Target, an XRE-family helix-turn-helix domain of a DNA-binding transcriptional regulator from Bacillota: MEFLGDRIRYLREIAEKKQKDMANEFSVSENTWSQYENNKRTPDLETLKKIAEFFNVSIDYLVCIVDERYNPREREFQEIAHIYSLLNKEQKKDLANEIKSKYKVIGR

Starting minibinder, 94 residues: LRKELDEGIKQLRKVIKRAKKALAKSRSKKDRDLAQRAIDGGEAHTDALQRLKDDKDDSPKAQRDKRVMVPIAQVFINRANKFLAKIEERIANQ

Computed backbone of the complex, before any changes:
């Protein structure tokens, strides 16, 4: 998943949706949607925001700034991300261990 | 901001030229497919920035779009150059 279009295609495929379904959802032609997925047309910012919202991912993931998928709109995630950003390397490691020990983490 | 759009378009054109050379020289289907996607993406980002450059709308939304889409194109440029450098190394070893 090297580029934006590759990630859009991947997200559609794991959601088990057809390109026609995405075209209808975003009010574009099937050709336009196919062009997004094939890196032949770049969505504008508003469309990028809607795609990220639909798939519950960050714009940073879509545009390949980060490799990790996460939903940045969850308040609890934002609070944890802020705290995490204030920690040094050892504190980050300790925090991760304490979270795992406190909660049963279901593999996702 | 117009200068940043012009520079982005210039860099995208360089990426496209570099990717076309890699496409022509590579014997690997995987690397040729990647070079083609870099060409296509480079052209798509160029078209997007050119449309923003030609757009005379000065609304806050239009200005925001211009400020956001240039860095997005720069991420593409950096990634494409990273992949093309690896393809070029493989071409040298063919």
């Amino acid at each position: 998943m090297e580029f934006l279009g590759d990630r859009i295609r991947y997200l559609r495929e794991i959601a088990e949706k057809k390109q026609k379904d995405m075209a209808n959802e975003f009010s574009v032609s099937e050709n336009t949607w196919s062009q997004y997925e094939n890196n032949k047309r770049t969505p504008d910012l508003e469309t990028l925001k809607k795609i990220a919202e639909f798939f519950n991912v960050s714009i940073d993931y879509l545009v390949c700034i980060v490799d990790e998928r996460y939903n940045p709109r969850e308040r609890e995630f934002q609070e944890i991300a802020h705290i995490y950003s204030l920690l040094n390397k050892e504190q980050k490691k300790d925090l991760a261990n304490e979270i795992k020990s406190k909660y049963k983490v279901i593999g996702r | 901001l117009r200068k940043e759009l012009d520079e982005g378009i210039k860099q995208l054109r360089k990426v496209i030229k570099r990717a076309k050379k890699a496409l022509a020289k590579s014997r690997s289907k995987k690397d040729r497919d990647l070079a083609q996607r870099a060409i296509d993406g480079g052209e798509a980002h160029t078209d997007a920035l050119q449309r923003l450059k030609d757009d005379k709308d000065d609304s806050p939304k239009a200005q925001r779009d211009k400020r956001v889409m240039v860095p997005i194109a720069q991420v593409f440029i950096n990634r494409a150059n990273k992949f093309l450098a690896k393809i070029e190394e493989r071409i040298a070893n063919q």

The site includes the target's N-terminal E2, F3 and D6, its loop from N39 to T42, and a hydrophobic patch at L45, V63, C64 and I65. Binder helix 2 runs along the loop, helix 3 covers the patch, and both meet target F3. All structures and binding effects here are computed, not observed.

Each design modifies the baseline, the best sequence so far, and is compared with it. Changes are always in the binder, and target residues are marked as such.

## Design 1: A35->L

A35, in helix 2, has no steady target contact. Leucine here is predicted to diminish binding. It finds no partner either, and binder F83 loses contact with target F3, so the added bulk may disturb neighboring packing.

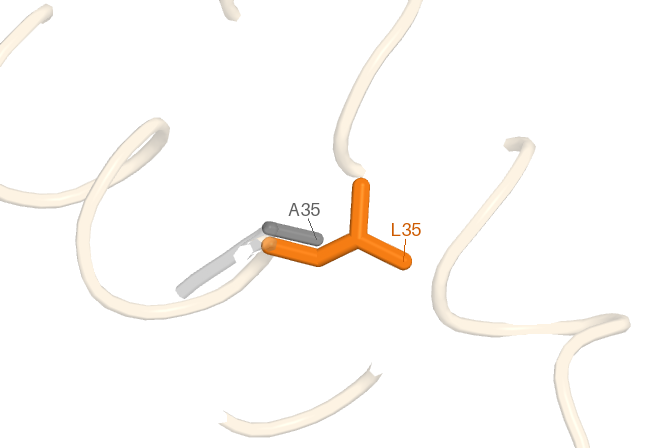
A35->L, with no target residue near enough to draw; close-ups show old side chains in gray, new ones in orange and target residues in blue. In every panel, a dashed line is a polar contact in that particular model; the text goes by what most predictions agree on, which may be fewer bonds.

## Design 2: R37->I

R37, in helix 2, forms salt bridges with target E2 and D6 and lies against target F3. The change is predicted to destabilize the complex severely, leaving no reliable binding mode. A short, branched hydrocarbon probably cannot replace arginine's reach and charge beside two acids.

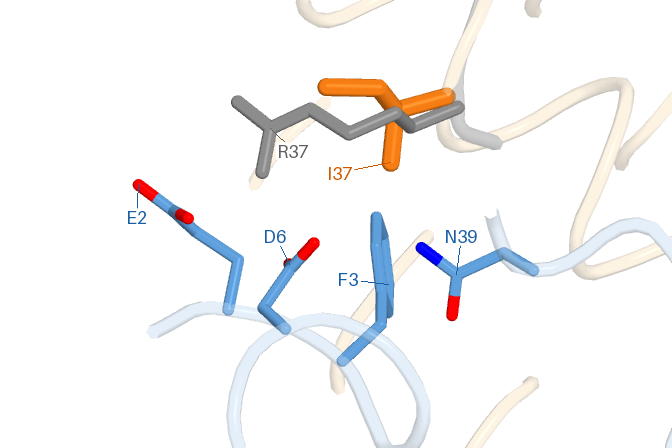
R37->I overlaid on the baseline pose, with target E2, F3, D6 and N39.

## Design 3: D65->S + F76->G + R79->Q + A80->L

In helix 3, D65 grazes target L45, while F76 and A80 rest on target F3. R79 hydrogen-bonds to the backbone of target E2 and touches target C64. The set is predicted to diminish binding sharply, and the binder cannot be placed with confidence. Losing the F76 ring is a plausible cause, though the four effects cannot be separated.

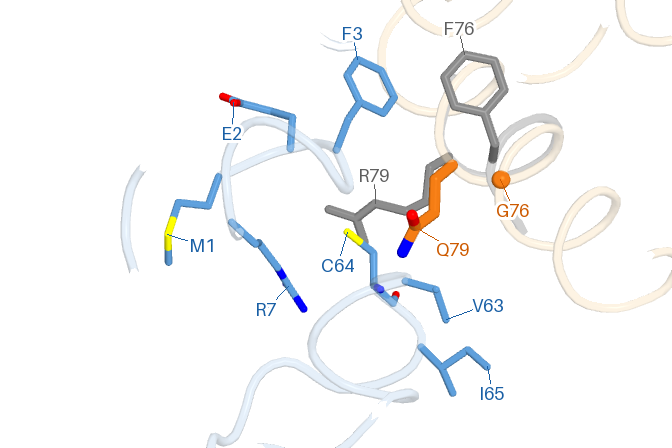
R79->Q and F76->G overlaid on the baseline pose, near target E2, F3, R7 and C64.

## Design 4: L34->I + R37->N + A48->S + M69->V

L34 and R37 engage the target's N-terminal residues, A48 skims target T42, and M69 meets target L45. Together the changes are predicted to destabilize the complex. I34 keeps only target E2, N37 keeps only target F3, and S48 and V69 make no steady contact. R79 gains contacts with target M1, E2 and F3, apparently too little to offset the lost salt bridges and packing.

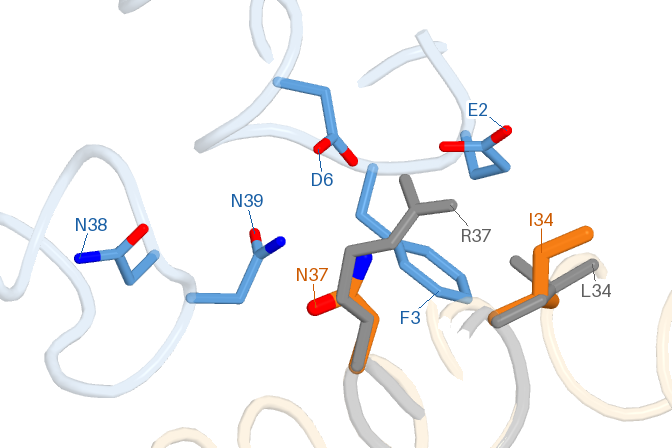
R37->N and L34->I beside target E2, F3 and D6.

## Design 5: G41->D + D65->Y + V68->A + V75->F

G41 makes a backbone-to-backbone hydrogen bond with target N39. D65 brushes target L45, V68 sits against it, and V75 touches target I65. A large predicted drop in binding follows, with no dependable pose. A side chain at 41 may obstruct the close backbone approach, but the other changes could also be responsible.

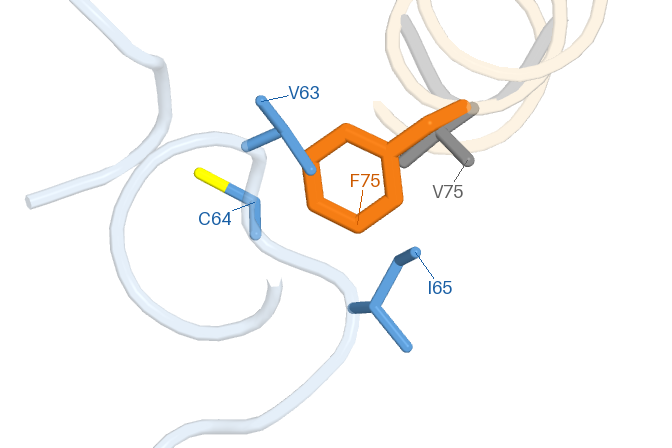
V75->F overlaid on the baseline pose, with target V63, C64 and I65.

## Design 6: H45->R + A48->V + I72->A + F83->R

H45 leans on target T42, which A48 just reaches. I72 contacts target V63, and F83 covers target E2 and F3. This combination is predicted to destabilize the complex greatly, and no clear docking emerges. Two new arginines may suit these packing positions poorly, although neither is tested alone.

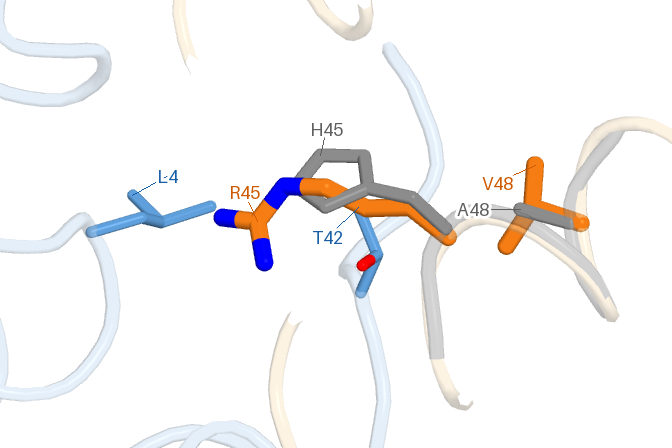
H45->R and A48->V overlaid on the baseline pose, with target L4 and T42.

## Design 7: A38->T + A48->E + F76->Y + F83->R

A38, F76 and F83 surround target F3, and A48 lies at the edge of target T42. The changes are predicted to diminish binding drastically, leaving the binder's position uncertain. Three of them bring polar groups toward the target's phenyl ring, which may spoil its hydrophobic enclosure.

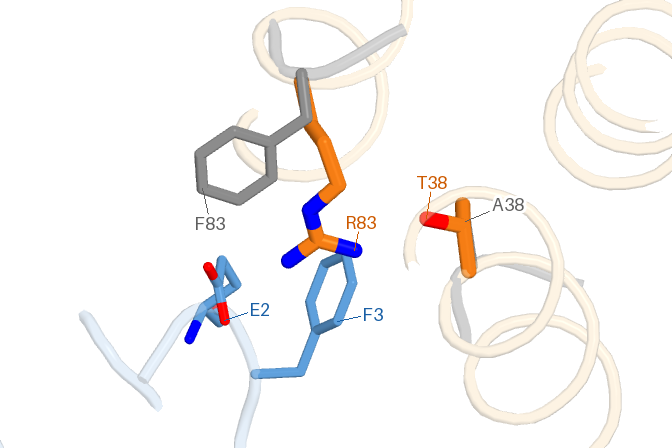
F83->R and A38->T overlaid on the baseline pose, with target E2 and F3.

## Design 8: R51->Q

R51, in helix 2, has no lasting contact with the target. Glutamine is predicted to leave binding about the same, and the baseline stays. Q51 also makes no steady contact, suggesting that the charge here matters little.

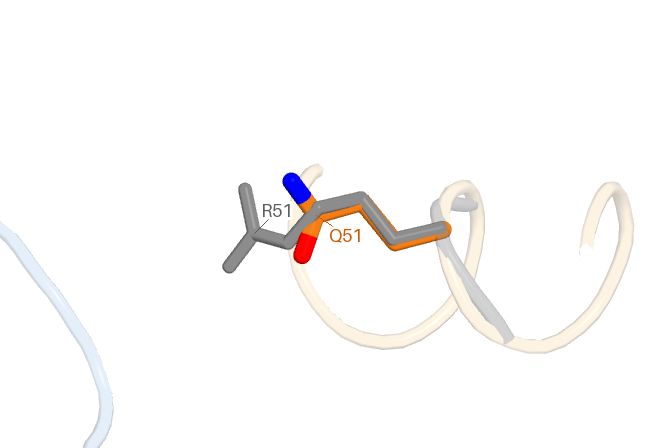
R51->Q, with no target residue close enough to show.

## Design 9: R79->M

R79 bonds to the backbone of target E2, touches target C64 and sits near the like-charged target R7. The change is predicted to destabilize the complex. M79 settles against target E2 and F3, while binder L34 loses both and R37 loses its salt bridge to target E2. Methionine may rearrange this corner at a cost that new contacts by D65 and F83 do not repay.

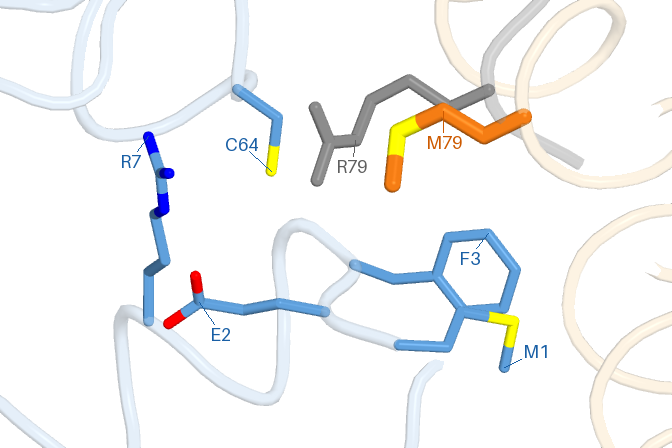
R79->M among target M1, E2, F3, R7 and C64.

## Design 10: R37->W + D40->Y + H45->L + R79->K

R37 pairs with target E2 and D6, D40 lies against target K40, H45 meets target T42, and R79 bonds to the target backbone. The four changes are predicted to diminish binding heavily and yield no trustworthy pose. Losing R37 could be enough, as design 2 suggests, and the two bulky rings may add crowding.

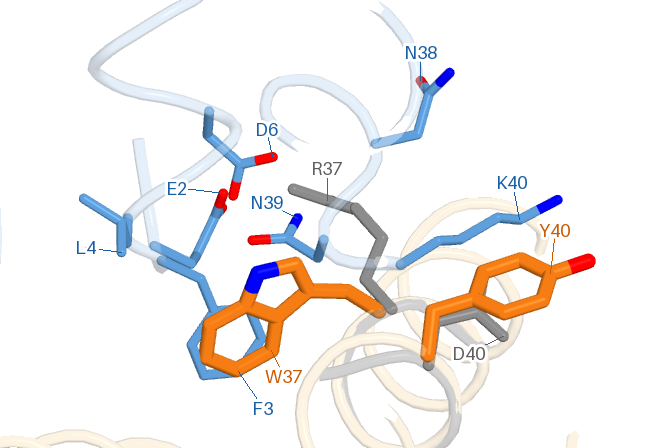
R37->W and D40->Y overlaid on the baseline pose, near target E2, F3, D6, N39 and K40.

## Design 11: L34->F + D65->E + I72->A + F83->L

L34 and F83 both touch target E2 and F3, D65 grazes target L45, and I72 meets target V63. Predicted binding is essentially unchanged, so the baseline stands. E65 now rests on target L45, A72 still reaches target V63, and L83 keeps target E2. F34 makes no steady contact, R37 loses its bridge to target E2, and H45 leaves target T42. These contacts may be dispensable, or E65 may compensate.

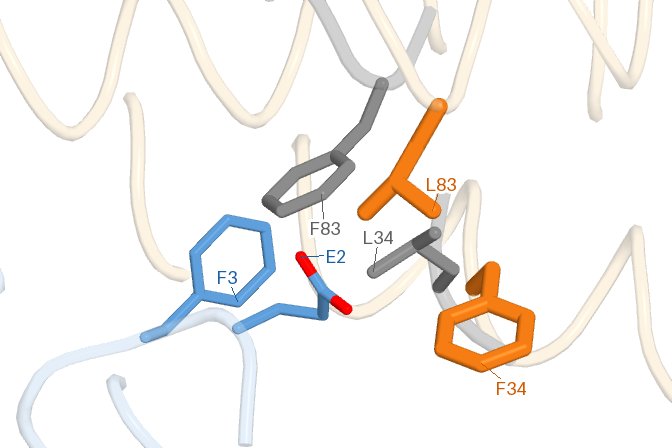
F83->L and L34->F with target E2 and F3.

## Design 12: L34->D + A48->I + D65->K + F76->Q

L34 touches target E2 and F3, and F76 also meets target F3. A48 and D65 lightly contact target T42 and L45, respectively. The set is predicted to destabilize the complex profoundly, with no well-defined binding mode. Likely contributors are the loss of hydrophobic cover on target F3 and a new acid beside target E2.

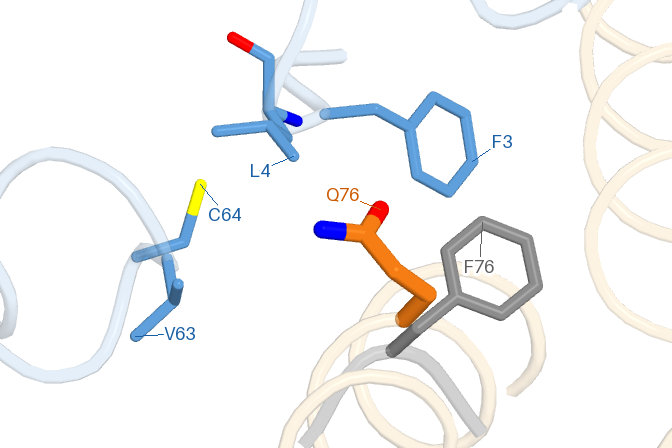
F76->Q with target F3, L4, V63 and C64.

## Design 13: A44->L

A44, in helix 2, nestles against target K40 and R41. This single change is predicted to diminish binding steeply, and no convincing pose remains. The helix probably runs too close to the target loop to accommodate leucine.

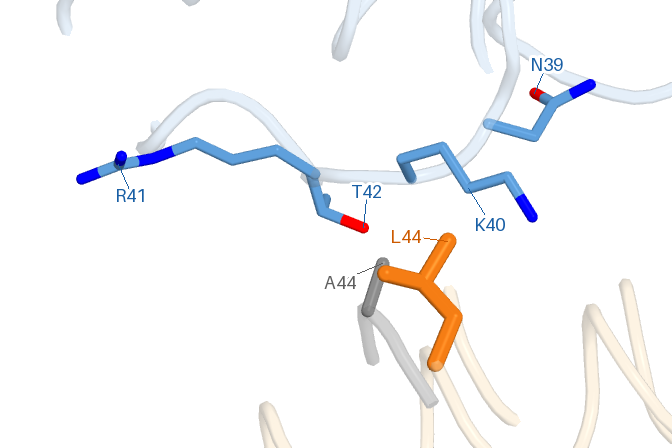
A44->L beside target N39, K40, R41 and T42.

## Design 14: R79->N

R79 contacts target C64 and the backbone of target E2. Asparagine is predicted to leave the complex about as stable, and is not carried forward. N79 only skims those two residues, while D65 gains packing on target L45. The arginine's hydrogen bond thus seems optional, and methionine's cost may come from intruding toward target F3.

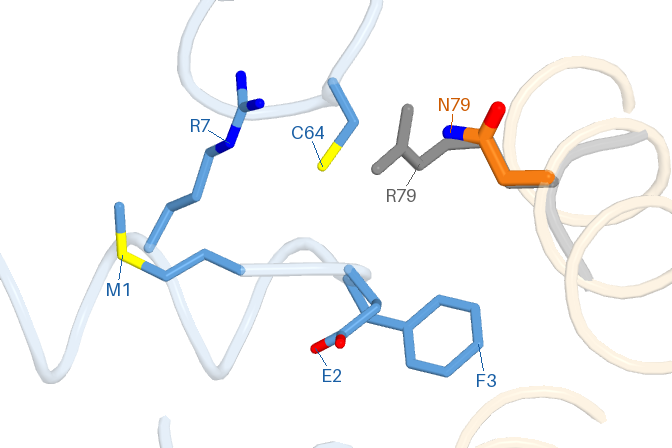
R79->N among target M1, E2, F3, R7 and C64.

## Design 15: P71->V

P71 lies within helix 3 and has no steady target contact. The change is predicted to boost binding, and it enters the baseline. V71 has no steady contact either, but D65 now packs against target L45 and R79 against target E2. Proline lacks the backbone NH needed for helical hydrogen bonding, so replacing it may let the helix seat better.

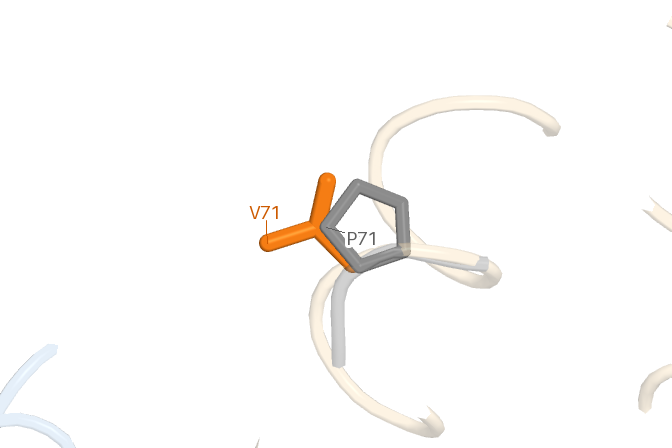
P71->V, with no target residue within drawing range.

## Design 16: A44->G

A44 fits against target K40 and R41. Relative to the V71 baseline, glycine is predicted to make little difference to binding, and alanine stays. G44 and H45 make hydrogen bonds involving backbone with target T42, and D40 gains contact with target N39. These gains may balance the lost methyl packing, consistent with a position that needs a small residue.

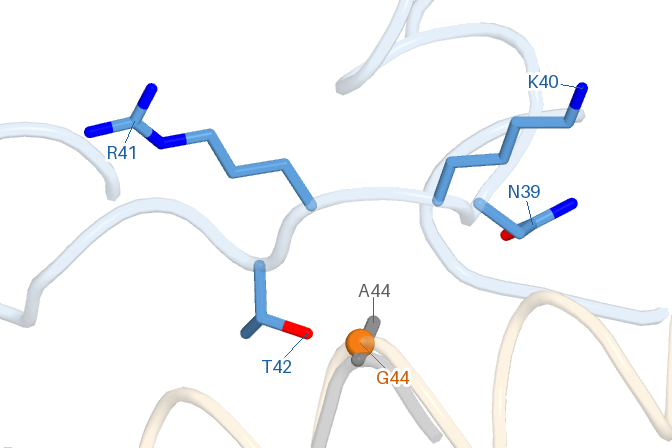
A44->G beside target N39, K40, R41 and T42.

## Design 17: F76->L

F76, in helix 3, rests on target F3. Leucine is predicted to destabilize the complex strongly. L76 still touches target F3, but L34 loses its contacts and R37 loses its bridge to target E2. R37 and R79 instead bond to the backbones of target M1 and C64, respectively. The aromatic ring probably holds the target's N-terminal segment in a way leucine cannot.

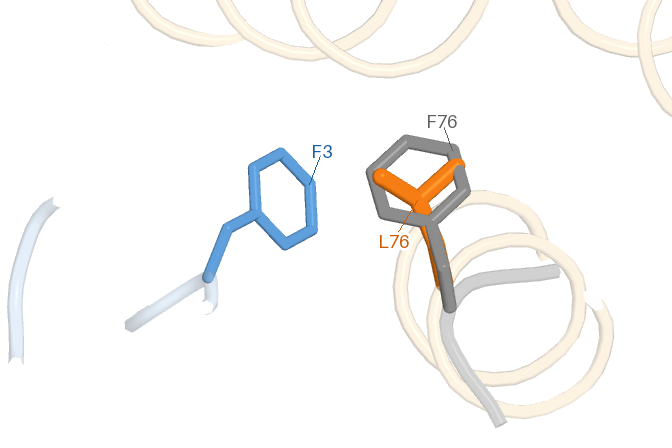
F76->L against target F3.

## Design 18: I9->M + K14->A + D40->N + A48->L

I9 and K14, in helix 1, have no steady target contact. D40 touches target K40, and A48 just reaches target T42. The set is predicted to stabilize the complex, and all four changes are kept. N40 contacts target N39 as well as K40, and binder L48 packs against target T42, while M9 and A14 stay off the interface. Fuller coverage of the loop is a likely reason, but no single change can be credited.

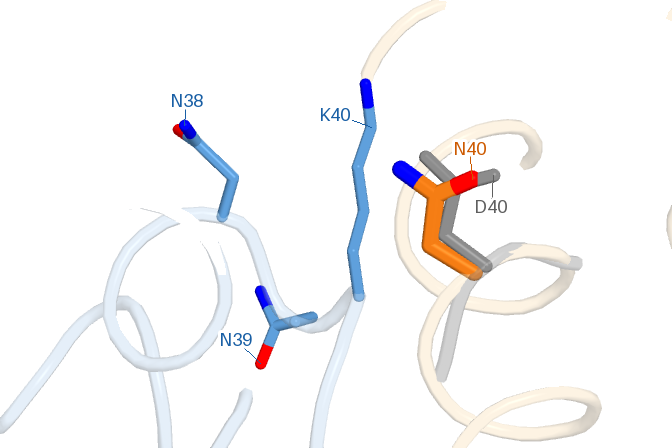
D40->N with target N38, N39 and K40.

## The final design

Design 18 is the best overall, carrying I9->M + K14->A + D40->N + A48->L + P71->V. It is predicted to bind far better than the start, with a confidently modelled interface.

Final sequence: LRKELDEGMKQLRAVIKRAKKALAKSRSKKDRDLAQRAINGGEAHTDLLQRLKDDKDDSPKAQRDKRVMVVIAQVFINRANKFLAKIEERIANQ

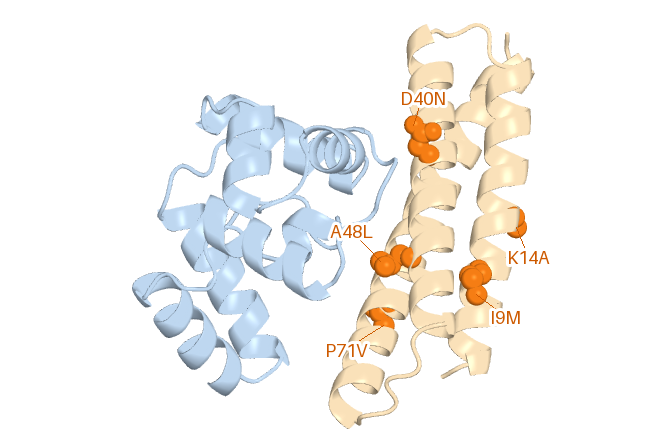
The final complex, with the target pale blue, the binder pale orange and side chains that differ from the start as orange spheres.

## What this target wants

The predictions favor a hydrophobic enclosure for target F3, built from binder L34, A38, F76, A80 and F83. The aromatic ring at 76 appears especially important, while 34 and 83 show some latitude. Beside it, they favor arginine at 37 to pair with target E2 and D6.

Along the target's N39 to T42 loop, the favored binder has glycine at 41 and a small residue at 44. N40 and L48 extend that contact, though their support comes only from a combined change. On helix 3, V68, M69, I72 and V75 supply nonpolar packing against target L45, V63 and I65, and valine is preferred to proline at 71. Position 79 accepts polar arginine or asparagine, with arginine also bridging to target D67 in the final model.

The predictions argue against leucine at 35, 44 or 76, isoleucine at 37 and methionine at 79. Combinations that bring polar side chains into the enclosure around target F3 also fare poorly.